Mapping a nanobody's contacts on the sulfur-carrier protein ThiS

The surface that the binder covers is a water-shunning strip of strand and loop, bordered by charged side chains and running into a flexible, glycine-rich tail. It belongs to the thiamine biosynthesis protein ThiS from Carboxydocella, a small protein that carries sulfur for making the vitamin thiamine. The binder is a nanobody, a single antibody domain that reaches its target mainly through three loops, CDR1 to CDR3. All structures and outcomes here are computed: they are predicted shifts in binding, and nothing has been measured.

Target sequence: MVEILLNGQPTSIEAGTTIAALLASKNLNPQLVVVEVNREIIDRNRFAEVALNPGDQVEIVKFLGGG
Starting binder sequence: QVQLQESGGGLVQAGGSLRLSCAASGNTSSILIMGWYRQAPGKEREFVAGIAKTLTLYADSVKGRFTISRDNAKNTVYLQMNSLKPEDTAVYYCAAIERENRRQYWGQGTQVTVSS

A model of the two together, with the target as the first chain:
């Protein structure tokens, strides 16, 4: 298990977890989110190949708004 | 604090075009997403378009007709609205969303009226 900051909250994940796996675990549609790792926006075609490291600052923000 | 100011609304005939602007001022460094929402009379506010850096997203009802863009030097986002329809009539609100879901900021809105 490794720890990342997810939307500012310490979050434990399995070592080697990819962005795609993290999104799937939260039931999030990759077409409807912005993912930023350490202040870099990651293209969704890289979600399956980018693994998260200990201490990564991860932002997942949905474009969808009900407001 | 972030302040958003919309401009560019008005009256236009169906098939016409308008370009909305939203200028952001204040402490904008934590803003990840800027976008546009709209609210027609008697309806809920709905998402129109959003932009984060170069990544864009559109509501299905406006795809192919509306284009969102950003001028980072001016801290301004634009919504180019083409092929306007009467159902596009609404108050259009600019919105900004901070990282870590801390705050959402809203403009005061600009009226767009599309006459048939």
């Amino acid at each position: 298990m490794v720890e990342i900051l997810l939307n500012g909250q310490p979050t434990s994940i399995e070592a080697g977890t990819t962005i795609a796996a993290l999104l799937a675990s939260k039931n999030l549609n990759p077409q409807l989110v912005v993912v930023e790792v350490n202040r870099e926006i990651i293209d969704r075609n890289r979600f399956a190949e980018v693994a998260l490291n200990p201490g990564d600052q991860v932002e997942i923000v949905k474009f969808l708004g009900g407001g | 604090q972030v302040q958003l100011q919309e401009s560019g609304g008005g009256l236009v005939q169906a098939g016409g075009s308008l370009r909305l602007s939203c200028a952001a001022s204040g402490n904008t460094s934590s803003i990840l997403i800027m976008g546009w929402y709209r609210q027609a009379p008697g309806k809920e506010r709905e998402f129109v378009a959003g932009i984060a850096k170069t990544l864009t997203l559109y509501a299905d009802s406006v795809k192919g007709r509306f284009t969102i863009s950003r001028d980072n030097a001016k801290n301004t986002v634009y919504l180019q609205m083409n092929s306007l329809k009467p159902e596009d009539t609404a108050v259009y609100y600019c919105a900004a969303i901070e990282r870590e879901n801390r705050r959402q900021y809203w403009g005061q809105g600009t009226q767009v009226t599309v006459s048939s």

Residues are numbered sequentially along each chain. On the target, Val34, Val61 and Phe63 form the greasy center, with Leu32 and Ile41 nearby. Glu36, Arg39 and Glu59 supply charge, and Gly65 to Gly67 form the tail. In the starting model, the binder's Leu32 and Ile33 (CDR1) and Leu55 and Leu57 (CDR2) cover the greasy center. In CDR3, Arg99 forms a salt bridge with target Glu36, while Glu100 lies against target Asn7 and Gly8, close to the like-charged Glu59. Each trial below is compared with the parent sequence, the best design so far.

Q: Trial 1 makes the change Leu57Val, shortening a greasy CDR2 side chain. Does the binder notice?
A: Hardly: the modelled interaction is about as strong as before, and the parent sequence stays. Leu57 touches target Leu32 and Phe63, whereas Val57 keeps only Phe63. Valine is smaller but still greasy, which may be why little is lost.

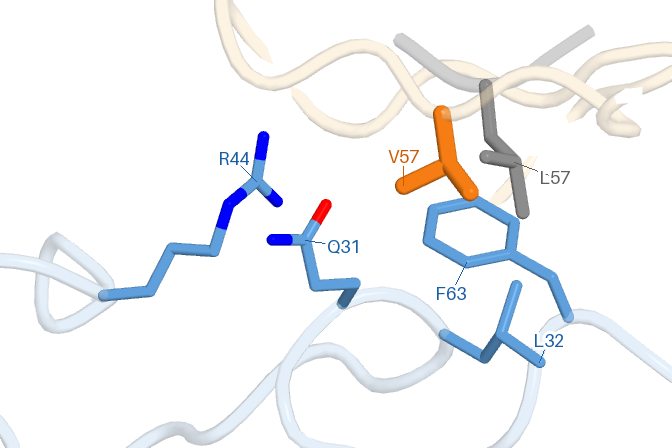
Close-up of Leu57Val with target residues Gln31, Leu32, Arg44 and Phe63; the old side chain is gray, the new one orange and the target blue. The close-ups each come from a single predicted structure, whose polar contacts are dashed; a bond that most other predictions lack is treated as absent in the text.

Q: In trial 2, Arg99Glu reverses a charge in CDR3. What follows?
A: The modelled interaction gets weaker, so Arg99 stays. Arg99 pairs with target Glu36 and also lies against Arg39 and Glu59. The model offers no reliable placement for Glu99, but a negative side chain cannot form that salt bridge with Glu36, a likely part of the loss.

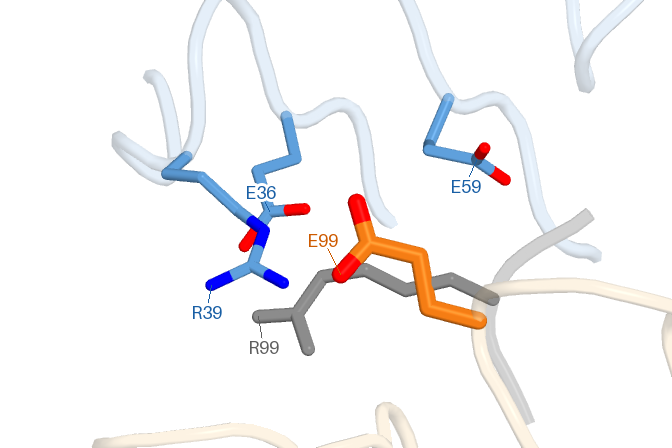
Close-up of Arg99Glu, laid onto the earlier design's pose, with target residues Glu36, Arg39 and Glu59.

Q: Trial 3 pairs Ile33Phe in CDR1 with Gly50Tyr at the edge of CDR2. How does the pair fare?
A: Predicted binding weakens, and neither change is kept. Ile33 rests on target Val34, Val61 and Phe63, while Gly50 only grazes Phe63. Two larger aromatic side chains may crowd this area, but the variant's pose is uncertain and the pair cannot be separated here.

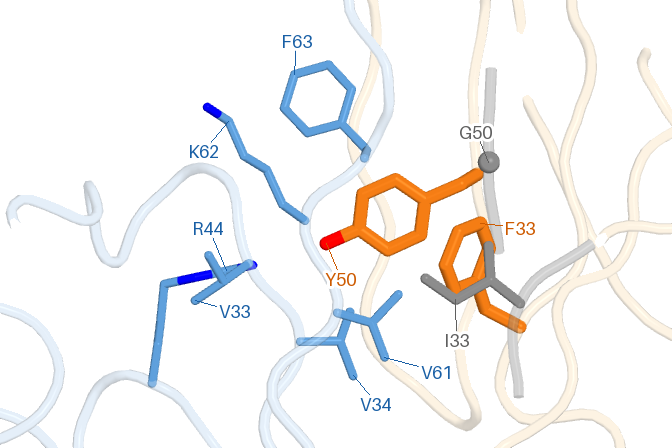
Close-up of Ile33Phe and Gly50Tyr with target residues Val33, Val34, Arg44, Val61, Lys62 and Phe63.

Q: Trial 4 puts two small polar residues into CDR3, Ile97Thr and Asn101Thr. What is the effect?
A: The modelled interaction gets stronger, and both changes enter the parent sequence. The direct contacts do not explain it: Ile97 covers target Val61, Thr97 only brushes it, and Thr101 has no steady contact where Asn101 had slight ones with Asn7 and Val61. Elsewhere, binder Leu32 gains target Ile41, Glu100 gains Glu59 and Gln104 gains Gly65. The credit belongs to the pair.

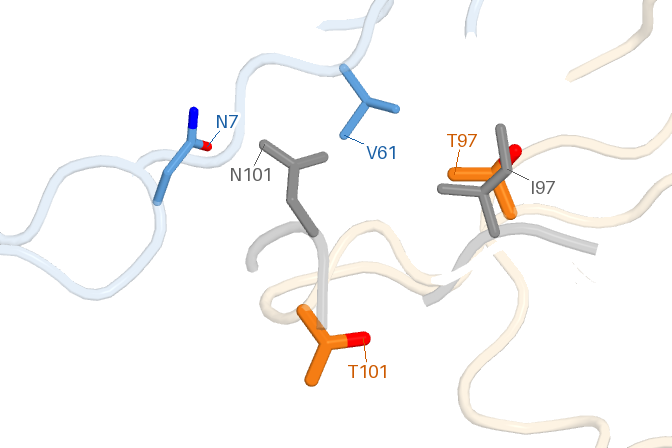
Close-up of Ile97Thr and Asn101Thr with target residues Asn7 and Val61.

Q: Trial 5 tests Ile51Phe, a bulkier residue in CDR2. Is there room for it?
A: Seemingly not: predicted binding becomes far weaker, and Ile51 remains. Ile51 makes only slight contact with target Phe63, so lost contact alone does not explain so large a drop. The added bulk may disturb its surroundings, though the model gives no dependable pose for Phe51.

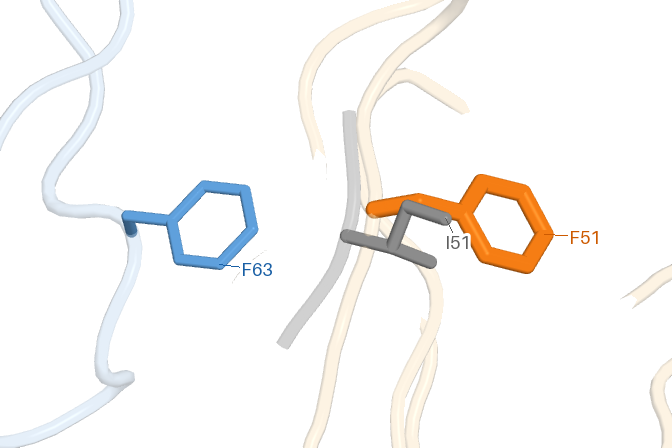
Close-up of Ile51Phe with target residue Phe63.

Q: Trial 6 returns to position 97 in CDR3 with Thr97Arg. Does a long, charged side chain alter the result?
A: The modelled strength is essentially unchanged, so Thr97 stays. Arg97 lies against target Val61 and hydrogen-bonds to the backbone of Lys62 and Leu64. Meanwhile binder Gln104 loses its contact with Gly65 and its hydrogen bond to the backbone of Gly66. Gains and losses may simply cancel.

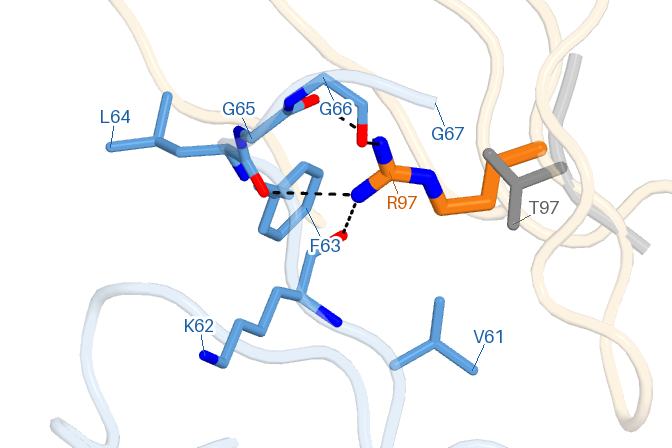
Close-up of Thr97Arg with target residues Val61, Lys62, Phe63, Leu64, Gly65, Gly66 and Gly67.

Q: Trial 7 gives position 57 in CDR2 a positive charge, Leu57Arg. What does the prediction say?
A: It shows no clear difference, and the parent sequence is retained. Arg57 still covers target Leu32 and Phe63, perhaps through the greasy part of its long side chain. Binder Arg102 gains a salt bridge with Glu59, but Glu100 loses contact with Glu59, and Gln104 loses its contacts with Gly65 and Gly66.

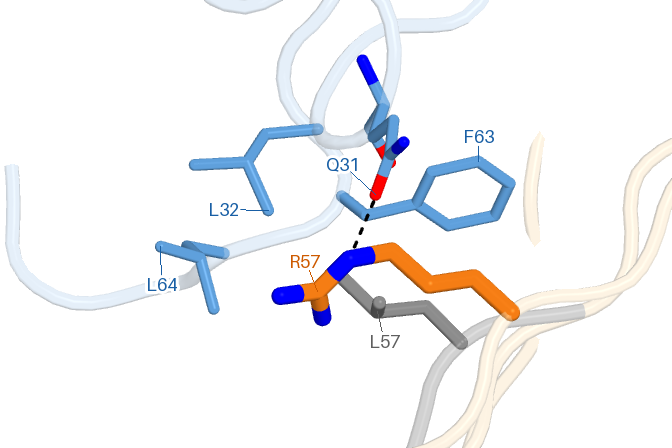
Close-up of Leu57Arg with target residues Gln31, Leu32, Phe63 and Leu64.

Q: In trial 8, Arg99Leu removes the CDR3 charge without reversing it. Is a neutral, greasy side chain tolerated?
A: No, the modelled interaction is far weaker, and Arg99 is kept. Leucine cannot form the salt bridge with target Glu36. That loss fits the result for Glu99 as well, although no trustworthy pose shows what Leu99 touches.

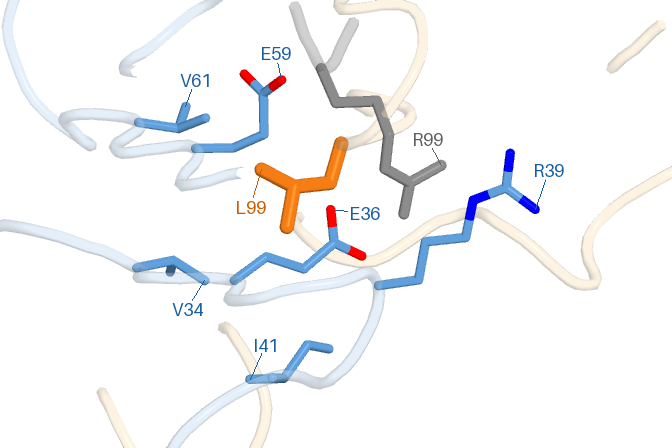
Close-up of Arg99Leu with target residues Val34, Glu36, Arg39, Ile41, Glu59 and Val61.

Q: Trial 9 combines Ile33Tyr in CDR1 with Arg99Asp in CDR3. Where does that leave the binder?
A: Much weaker by prediction, so neither change is carried forward. The parent's Ile33 covers target Val34, Val61 and Phe63, and its Arg99 pairs with Glu36. Asp99 cannot make that pairing, which probably contributes, but the share due to Tyr33 is unknown and the pose is unreliable.

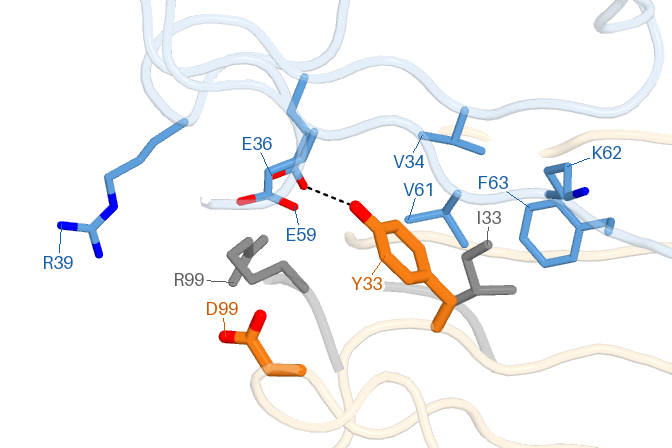
Close-up of Ile33Tyr and Arg99Asp with target residues Val34, Glu36, Arg39, Glu59, Val61, Lys62 and Phe63.

Q: Trial 10 makes the change Gln104Met, replacing a polar CDR3 residue near the target's tail. Does it matter?
A: It does: the modelled interaction gets stronger, and Met104 joins the parent sequence. Gln104 touches target Gly65 and hydrogen-bonds to the backbone of Gly66; Met104 keeps only the Gly65 contact. Binder Arg102 gains contact with Gly67, while Glu100 loses its contact with Glu59. A greasier side chain may suit this spot better, even at the cost of a hydrogen bond.

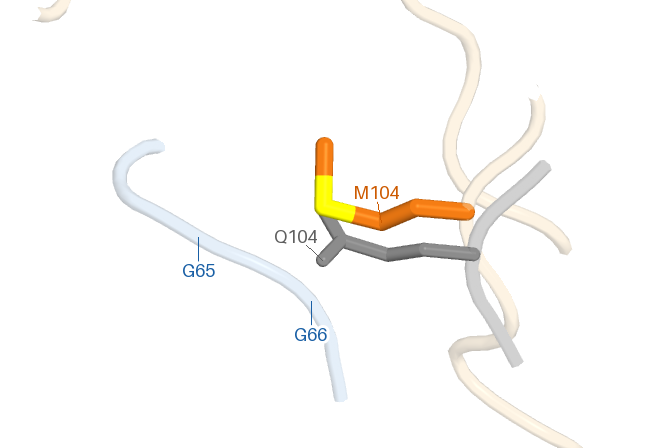
Close-up of Gln104Met with target residues Gly65 and Gly66.

Q: Trial 11 is a subtle swap in CDR1, Ile33Leu. Are two greasy residues of equal size interchangeable here?
A: Not according to the model, which predicts weaker binding; Ile33 stays. Ile33 touches target Val34, Val61 and Phe63, but Leu33 keeps only Phe63. The branching of isoleucine probably fits this patch better. Binder Arg102 also loses contact with Gly67.

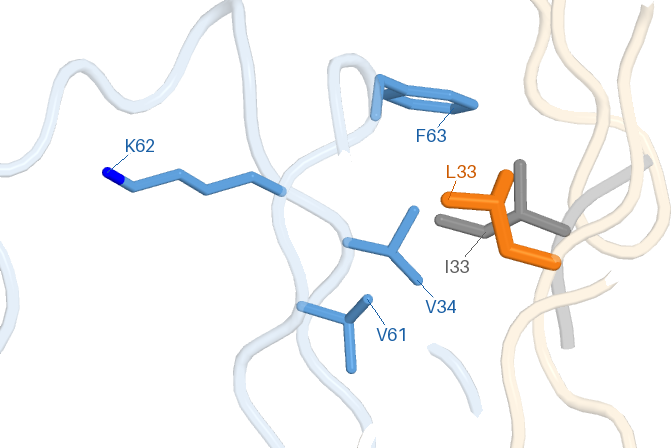
Close-up of Ile33Leu with target residues Val34, Val61, Lys62 and Phe63.

Q: Trial 12 changes two CDR3 residues near the tail, Arg102Tyr and Met104His. Can aromatic rings take over?
A: They do not: predicted binding is far weaker, and both changes are dropped. Arg102 touches target Val61 and Gly67 and hydrogen-bonds to the backbone of Gly67. Tyr102 instead bonds to Asn7 and Glu59, and His104 only skims Gly65, which Met104 covers. Even a new salt bridge from binder Glu100 to Arg39 does not compensate. Weaker hold on the tail may be the cause, but the two changes are not separated.

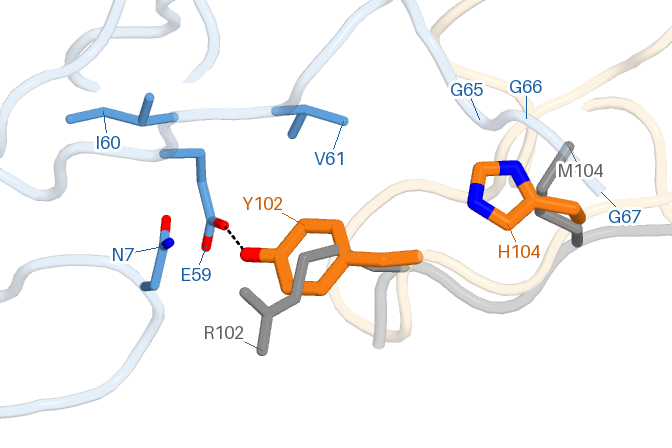
Close-up of Arg102Tyr and Met104His with target residues Asn7, Glu59, Ile60, Val61, Gly65, Gly66 and Gly67.

Q: Trial 13 removes one hydroxyl group from CDR2, Tyr58Phe. Is it missed?
A: Apparently not, since the modelled interaction holds level and the parent sequence stands. Neither Tyr58 nor Phe58 has a steady contact with the target, which fits the small effect. Binder Arg102 does lose its contact with Gly67.

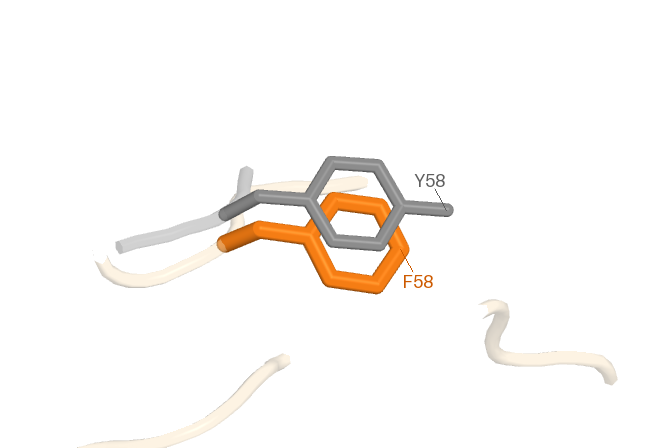
Close-up of Tyr58Phe, with no target residue close enough to be drawn.

Q: Trial 14 adds two aromatic residues to CDR2, Lys53Trp and Leu57Tyr. Do they improve the grip?
A: The modelled interaction weakens instead, and neither is adopted. Trp53 merely grazes target Ile41, as Lys53 did. Tyr57 trades Leu32 for Val34 while keeping Phe63. The whole pose shifts: binder Leu32 loses Val34 and Val61, and Tyr37 loses its hydrogen bond to the backbone of Gly65. Those losses may outweigh the new contacts, but the pair shares the blame.

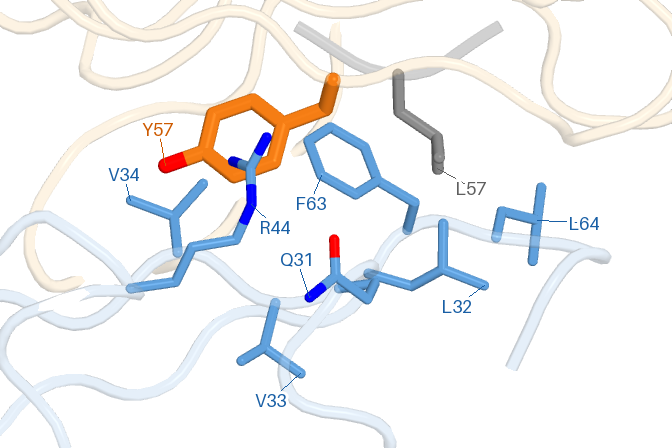
Close-up of Leu57Tyr with target residues Gln31, Leu32, Val33, Val34, Arg44, Phe63 and Leu64.

Q: Trial 15 tries Gly50Tyr by itself, at the edge of CDR2. What does the larger side chain do?
A: It weakens the modelled interaction, so Gly50 remains. Gly50 barely meets target Phe63, whereas Tyr50 covers Val34 and Phe63 and hydrogen-bonds to Arg44 and the backbone of Gln31. Yet the binder shifts, and Leu57 loses both Leu32 and Phe63. The added bulk probably displaces contacts that matter more.

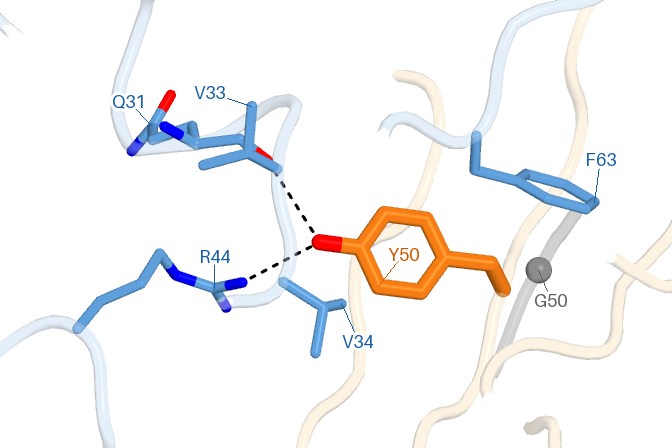
Close-up of Gly50Tyr with target residues Gln31, Val33, Val34, Arg44 and Phe63.

Q: Trial 16 makes the change Glu100Pro in CDR3. What happens when this acid becomes a compact, uncharged residue?
A: The modelled interaction becomes far stronger, and Pro100 enters the parent sequence. Glu100 sits close to target Glu59, where like charges repel. Pro100 removes that charge and lies against Asn7 and Gly8, so relief from repulsion is a likely reason.

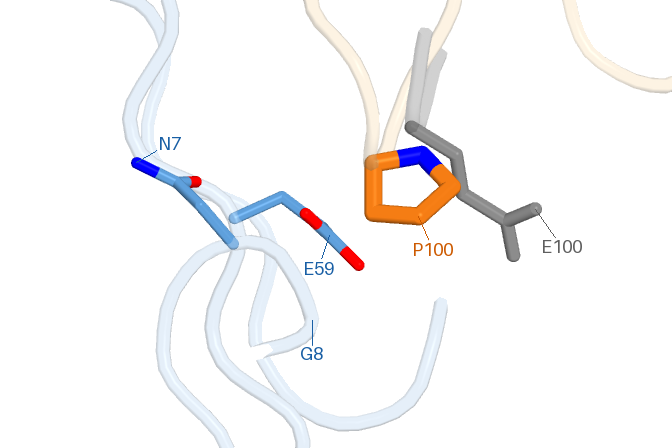
Close-up of Glu100Pro with target residues Asn7, Gly8 and Glu59.

Q: Which design is the overall best?
A: It is the parent sequence after trial 16, carrying Ile97Thr, Asn101Thr, Gln104Met and Glu100Pro. Its predicted binding is far stronger than that of the starting design.

Final binder sequence: QVQLQESGGGLVQAGGSLRLSCAASGNTSSILIMGWYRQAPGKEREFVAGIAKTLTLYADSVKGRFTISRDNAKNTVYLQMNSLKPEDTAVYYCAATERPTRRMYWGQGTQVTVSS

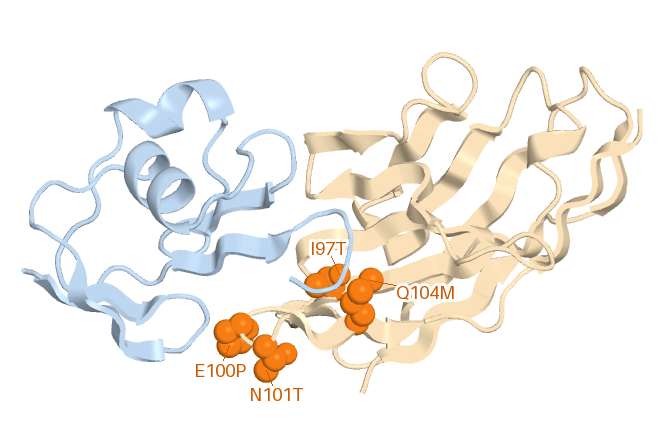
The whole final complex, with the target pale blue, the binder pale orange and the side chains that differ from the start shown as orange spheres.

Q: What does this target want from a binder?
A: The predictions favor a greasy center with a well-placed charge beside it. Ile33 suits target Val34, Val61 and Phe63, and even leucine is a poorer match. Position 57 is more forgiving: valine and arginine both hold level, while tyrosine was tried only alongside Trp53. Arg99 should stay positive to pair with Glu36, as every replacement tried there coincides with weaker predicted binding.

Near Glu59, the predictions favor avoiding a negative charge at position 100, where proline does well against Asn7 and Gly8. Beside the glycine tail, methionine is favored at 104, and Arg102 is worth keeping, though its role was tested only together with a change at 104. Threonine at 97 and 101 helps as a pair, with the reason unresolved. Extra bulk at positions 50 and 51 is best avoided: more contacts at one residue do not guarantee a stronger modelled interaction if the rest of the binder must move.